# Designing a nanobody against a DUF4176 protein

The target is a DUF4176 domain-containing protein from Lactobacillales.

Target sequence: MSKILPIGSIVYLNKGNQKLMILNRGVTIHQNKQDVLFDYSAAIYPMGLNPDQLFYFNHEDVDRIVFKGYSDEEEDRFVELYLQWLEENKEKVVKGRTK

Starting nanobody, numbered sequentially along the chain: QVQLVESGGGLVQAGDSLRLSCAASGRTSSLAAMAWFRQAPGKEREFVAAITWLLRNTYYADSVRGRFTISKDNAKNTVNLRMNSLKSEDTAIYYCAASPFDNAASAELLESSAYWGQGTQVTVSS

Predicted complex (target, then binder):
């Protein structure tokens, strides 16, 4: 069973009381002159996408899953590709950290 | 599987403009970023520009910043590269790339995860 949550999942983070809805997986951002990877980008639920208020976090930052998003064979394939890509490129990937 | 088809290459003179297009088809629902790379004869493939699907963030190699513009057509799954003020150094085969991950901030990571087109030749004569 994959640990990576589908888009549309709603979660709370270990250090937060705001519901977040997952939008993307495998997101790279430029941070302090360094490219870092996060497992997730998310928007504030129920506001939705606001480019100025996106959250980036990793699976280990998730405290509680309020709702697990829709999943089918396409989601299974995406997760397989993501985990395989991470393993193949682990020497190059710098995982980001939430505060 | 994803198929990428580039178009718009050709022979132009230095100072001219050219527009490349890349159309994605197949299992495109999982794509999160698209980019252009190029390879001149005898050189390694190099990053040119990238755009993310969700936020439309754009990234450019220093050698093309200010001259090239990447954009996403309002029609989904098509990306364009507008190339202005072309130089002989821009002569290369231009490849479209698409990644299932929103990783365009890192050209290296995008390259490692990408599906590739077959390329289109751009030749800039002096």
């Amino acid at each position: 069973m994959s640990k990576i949550l589908p888009i549309g999942s709603i979660v709370y983070l270990n250090k937060g009381n705001q519901k977040l809805m997952i939008l993307n997986r495998g997101v790279t951002i430029h941070q302090n002159k360094q490219d870092v990877l996060f497992d997730y980008s998310a928007a504030i639920y129920p506001m939705g996408l606001n480019p100025d208020q996106l959250f980036y976090f990793n699976h280990e930052d998730v405290d509680r899953i309020v709702f697990k998003g829709y999943s089918d064979e396409e989601e299974d394939r995406f997760v397989e590709l993501y985990l395989q890509w991470l393993e193949e490129n682990k020497e190059k990937v710098v995982k980001g950290r939430t505060k | 599987q994803v198929q990428l088809v580039e178009s718009g290459g050709g022979l132009v003179q230095a100072g001219d403009s050219l527009r490349l297009s890349c159309a994605a088809s197949g299992r495109t629902s999982s794509l999160a970023a698209m980019a252009w790379f190029r390879q001149a004869p005898g050189k390694e493939r190099e990053f040119v520009a990238a755009i993310t699907w969700l936020l439309r963030n754009t990234y450019y190699a220093d050698s093309v910043r200010g001259r090239f513009t990447i954009s996403k057509d309002n029609a989904k799954n098509t990306v364009n590269l507008r190339m202005n003020s072309l130089k002989s150094e821009d002569t290369a085969i231009y490849y479209c790339a698409a990644s299932p991950f929103d990783n365009a901030a890192s050209a290296e990571l995008l390259e490692s995860s990408a599906y590739w087109g077959q390329g289109t030749q751009v030749t800039v004569s002096s």

All structures and binding effects here are computed, not measured, and may be mistaken.

## Round 1

Problem: What do A32L in CDR1 and Y115M in CDR3 do to the starting template?

Solution: They are predicted to destabilize the complex greatly. In the template, the nanobody's Ala32 has no lasting target contact and its Tyr115 only grazes target Leu81. The variant has no reliable binding pose, which these sparse contacts do not explain.

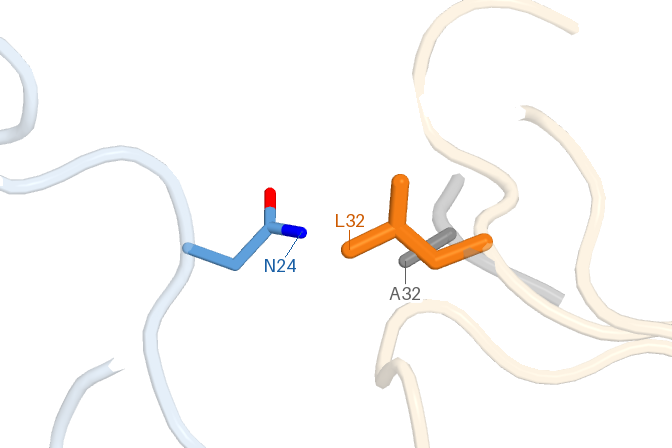
A32L near target Asn24, with the old side chain gray, the new one orange and target residues blue. Here and below, any dashes link polar atoms that lie close in one sampled model; some don't hold up in repeat predictions, and the text doesn't count them.

## Round 2

Problem: How does A32T fare alongside D102Y in CDR3?

Solution: A large destabilization is predicted. The nanobody's Asp102 lies against target Val27 and forms a backbone-to-backbone hydrogen bond with target Thr28. A bulky tyrosine might disrupt this close approach, but the variant cannot be placed with confidence, and Thr32 could also be responsible.

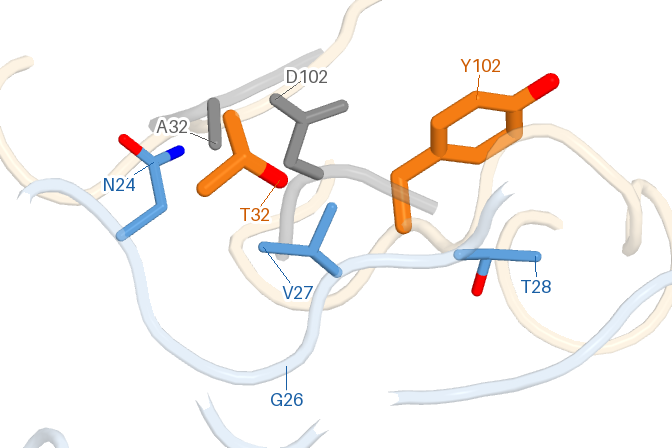
D102Y and A32T, overlaid on the template's pose, with target Asn24, Gly26, Val27 and Thr28.

## Round 3

Problem: What follows from L55F in CDR2?

Solution: The complex is predicted to become much less stable. The nanobody's Leu55 rests on Leu49 and Pro51 in a target loop, whereas the phenylalanine variant finds no dependable pose. Both side chains are hydrophobic, so shape probably matters here.

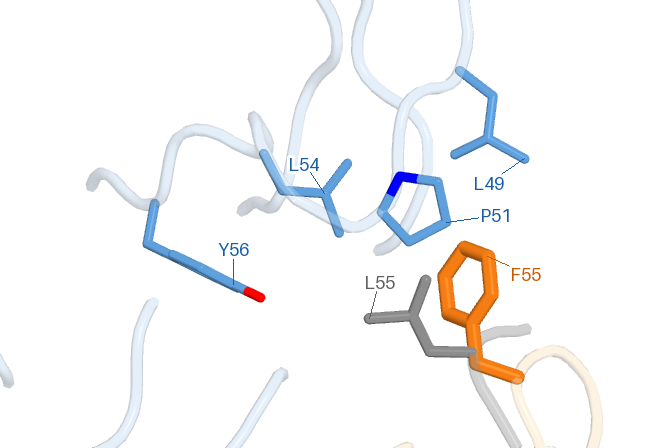
L55F with target Leu49, Pro51, Leu54 and Tyr56.

## Round 4

Problem: What is the effect of L55V with N103S in CDR3?

Solution: The pair is predicted to destabilize the complex sharply. The shorter Val55 keeps target Pro51 but loses Leu49. Ser103, replacing an asparagine that barely reaches the target, touches target Trp85 and gains a backbone hydrogen bond with target Thr28, as do the nanobody's Ala105 and Ser106. The lost hydrophobic contact may outweigh these gains, though neither edit is tested alone.

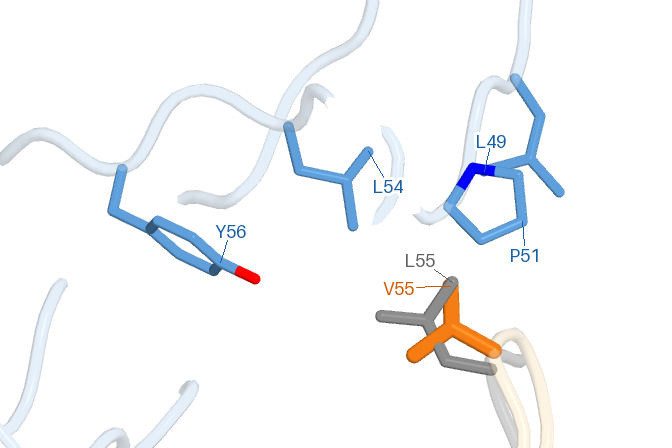
L55V with target Leu49, Pro51, Leu54 and Tyr56.

## Round 5

Problem: What does D102H do by itself?

Solution: It is predicted to destabilize the complex severely. No credible pose remains to preserve Asp102's contacts with target Val27 and Thr28. Histidine has the same backbone atoms to offer, so aspartate's small size or negative charge probably helps seat the loop.

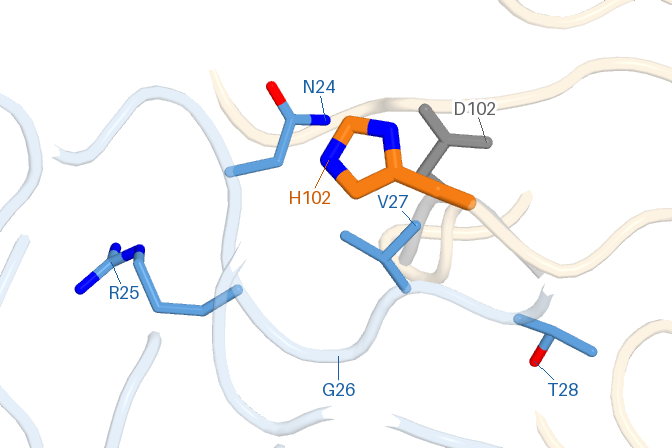
D102H, overlaid on the template's pose, with target Asn24 through Thr28.

## Round 6

Problem: How does L55V fare with S112E in CDR3?

Solution: Predicted stability falls steeply. The nanobody's Ser112 hydrogen-bonds to Trp85 and Asn89 on a target helix, and the variant has no trustworthy pose. Glutamate is longer, is charged and lacks serine's hydroxyl, so it may fit poorly, but shortening Leu55 could also account for the loss.

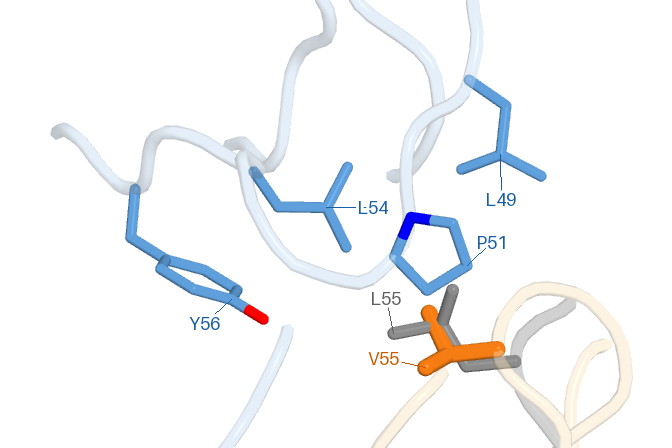
L55V among target Leu49, Pro51, Leu54 and Tyr56.

## Round 7

Problem: What happens with P100S and D102N, both in CDR3?

Solution: Together they are predicted to destabilize the complex heavily. The nanobody's Pro100 only brushes target Phe78 but may stiffen the loop, while asparagine keeps Asp102's size and removes its charge. Either change could explain why the variant has no well-defined pose.

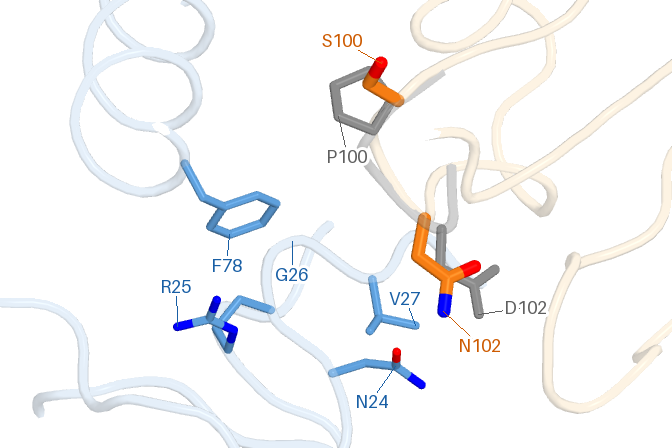
D102N and P100S with target Asn24, Arg25, Gly26, Val27 and Phe78.

## Round 8

Problem: What comes of R27P in CDR1 and A105T in CDR3?

Solution: These edits are predicted to stabilize the complex, and both enter the template. Thr105 keeps alanine's packing against target Thr28 and Ile29 and adds hydrogen bonds to target Thr28 and Asp35. Nearby, the nanobody's Asn103 now bonds to Thr28, and its Phe101 reaches target Gly26.

Threonine offers both a methyl group and a hydroxyl, which suits this partly polar strand surface. Position 27 has no steady target contact before or after, but proline could help by shaping CDR1, so the credit cannot be divided.

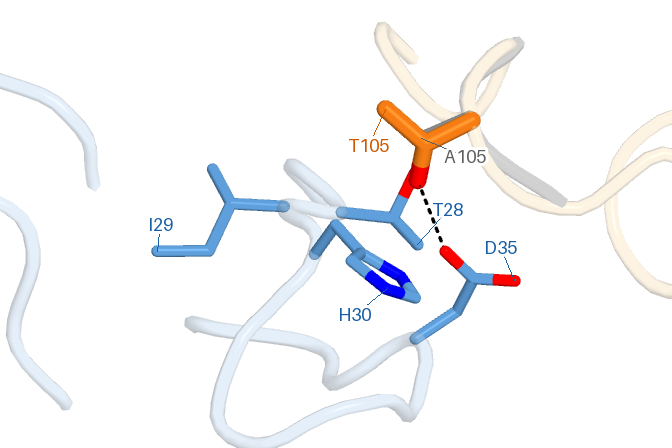
A105T with target Thr28, Ile29, His30 and Asp35.

## Round 9

Problem: How does the template respond to S106T in CDR3?

Solution: The edit is predicted to destabilize the complex greatly. The nanobody's Ser106 sits against target Asp35, and with threonine the pose becomes uncertain. Since the hydroxyl is retained, the extra methyl group may crowd the site or alter the loop's conformation.

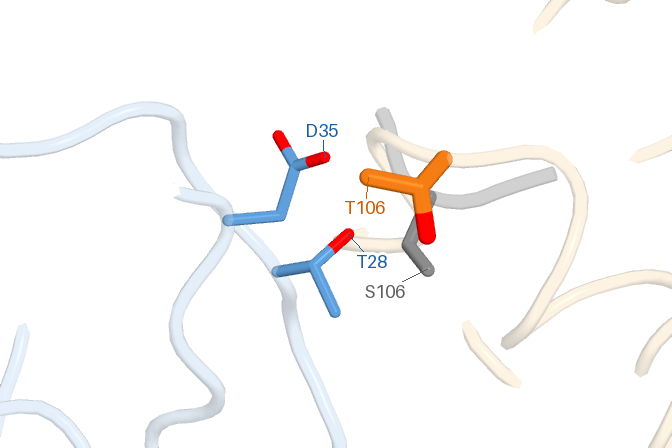
S106T, overlaid on the template's pose, with target Thr28 and Asp35.

## Round 10

Problem: What does S29F in CDR1 do?

Solution: It is predicted to stabilize the complex and is carried forward. Ser29 hardly reaches target Glu74, whereas Phe29 lies along the target helix against Glu74, Arg77, Phe78 and Leu81. The ring probably buries hydrophobic surface, including the carbon stems of the charged residues. Elsewhere, the nanobody's Asp102 gains a hydrogen bond to target Asn24, while its Leu54 leaves target Leu49 and its Phe101 leaves target Gly26.

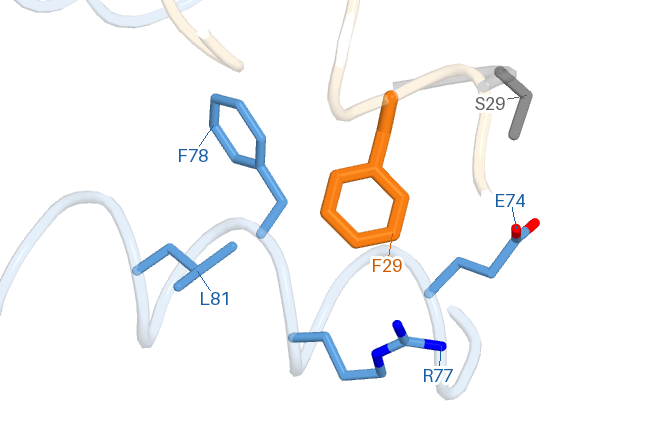
S29F with target Glu74, Arg77, Phe78 and Leu81.

## Round 11

Problem: What is the effect of N103L in CDR3?

Solution: A more stable complex is predicted, so Leu103 joins the template. It keeps asparagine's packing and backbone hydrogen bond with target Thr28 and also presses against target Trp85. A nonpolar side chain of similar size plausibly suits the tryptophan ring better than an amide does. The nanobody's Asp102 gains a further hydrogen bond with Thr28, and the improvement comes even though its Glu108 loses a salt bridge to target Lys92.

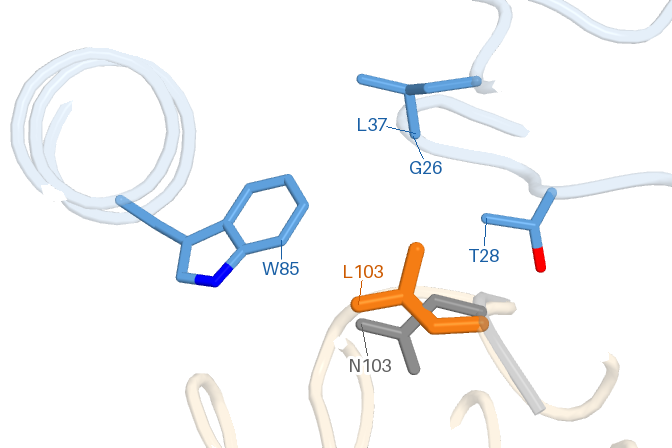
N103L with target Gly26, Thr28, Leu37 and Trp85.

## Round 12

Problem: How do L55P and Y115G fare together?

Solution: They are predicted to destabilize the complex. The nanobody's Leu55 by now touches target Leu49, Pro51 and Leu54, and proline keeps only the last. Gly115 gives up tyrosine's faint contact with target Leu81. The nanobody's own Leu54 trades packing on target Leu23 for a backbone hydrogen bond with target Asn24, Asp102 loses its newest bond, and Glu108 regains its salt bridge. Reduced hydrophobic packing is a likely cause, though glycine may contribute.

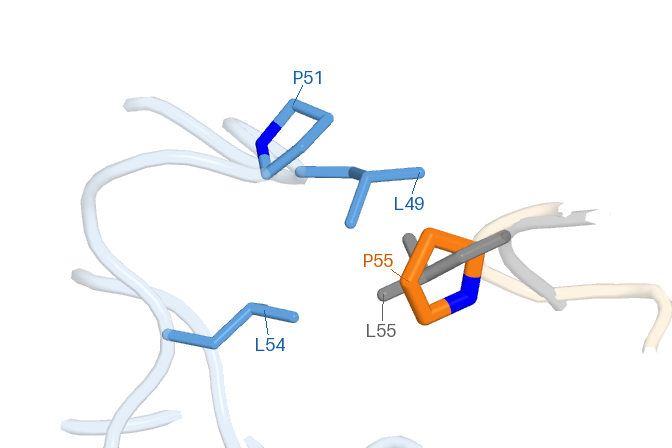
L55P with target Leu49, Pro51 and Leu54.

## Round 13

Problem: What follows from F29N combined with D102H?

Solution: The predicted destabilization is large. Asparagine removes the ring that covers the target helix, and histidine replaces an aspartate now hydrogen-bonded to target Asn24, Gly26 and Thr28. No convincing pose emerges. D102H is damaging alone in round 5, so the share due to F29N is unclear.

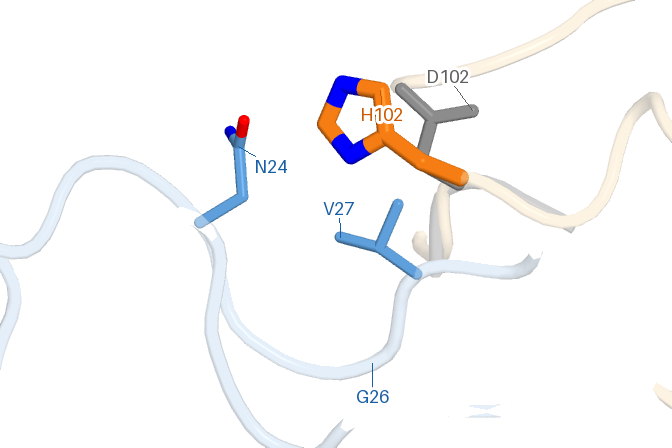
D102H with target Asn24, Gly26 and Val27.

## Round 14

Problem: What do S112T and Y115F do?

Solution: They are predicted to leave the stability of the complex about the same, and the template is unchanged. Thr112 keeps serine's hydrogen bond to target Trp85, consistent with a small hydroxyl-bearing residue being enough here. Phe115 loses only a marginal contact with target Leu81.

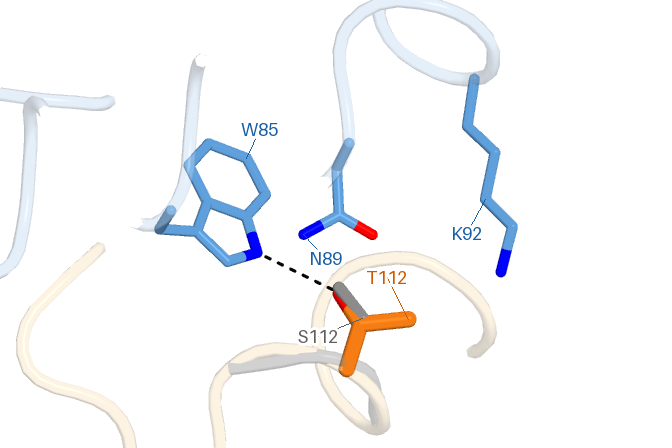
S112T with target Trp85, Asn89 and Lys92.

## Round 15

Problem: How does S112F fare by itself?

Solution: It is predicted to destabilize the complex strongly. Phe112 leans on target Lys92, and the hydrogen bond to target Trp85 is gone. The nanobody's Phe29 also loses target Glu74, Arg77 and Phe78, suggesting that the bulky ring shifts the whole nanobody on the helix.

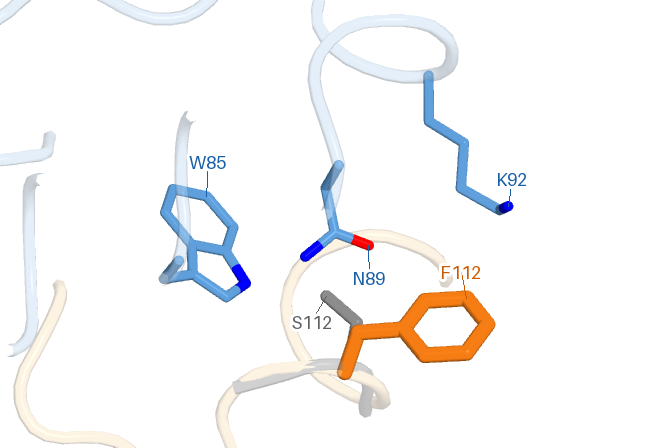
S112F with target Trp85, Asn89 and Lys92.

## Round 16

Problem: What happens with S112A and S113Y?

Solution: The complex is predicted to lose much of its stability. In the template, the nanobody's Ser112 hydrogen-bonds to target Trp85 and its Ser113 sits against that same residue. The variant cannot be positioned reliably. The missing hydroxyl at 112, the added bulk at 113, or both may be responsible.

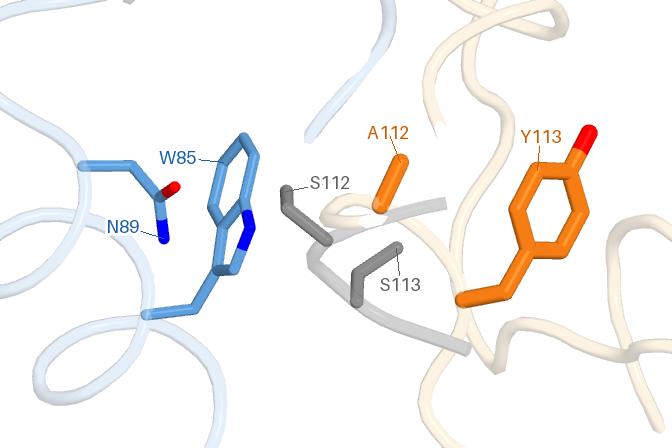
S112A and S113Y, overlaid on the template's pose, with target Trp85 and Asn89.

## What the predictions favor

The best design is the template from round 11, carrying R27P, S29F, N103L and A105T. It is predicted to form a far more stable complex than the starting nanobody, with a confidently modelled interface.

Its sequence: QVQLVESGGGLVQAGDSLRLSCAASGPTFSLAAMAWFRQAPGKEREFVAAITWLLRNTYYADSVRGRFTISKDNAKNTVNLRMNSLKSEDTAIYYCAASPFDLATSAELLESSAYWGQGTQVTVSS

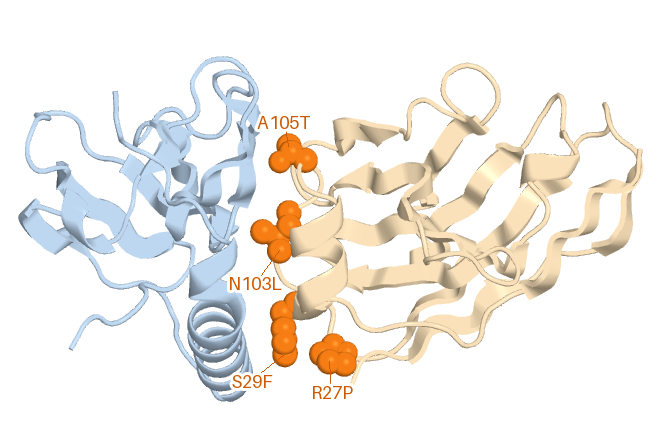
The whole final complex, with the target pale blue, the nanobody pale orange and side chains that differ from the start as orange spheres.

The predictions favor hydrophobic cover for the target helix around Phe78, Leu81, Tyr82 and Trp85. The nanobody supplies it through aromatic Phe29 and Phe101 and aliphatic Leu103 and Leu109. In CDR2, leucine at 55 fits the target's Leu49 and Pro51 loop, and every variant replacing it fares worse.

Along target Asn24 to Ile29 and at Asp35, the models favor compact polar residues: Asp102 and Thr105 for hydrogen bonds, and Ser106 for a close fit. Position 112 appears to need serine or threonine to bond with target Trp85.

The edits to avoid are histidine at 102, threonine at 106 and phenylalanine at 55 or 112, each predicted to destabilize the complex greatly on its own. Changes at 32, 100 and 113 also warrant caution, though they are tested only in pairs.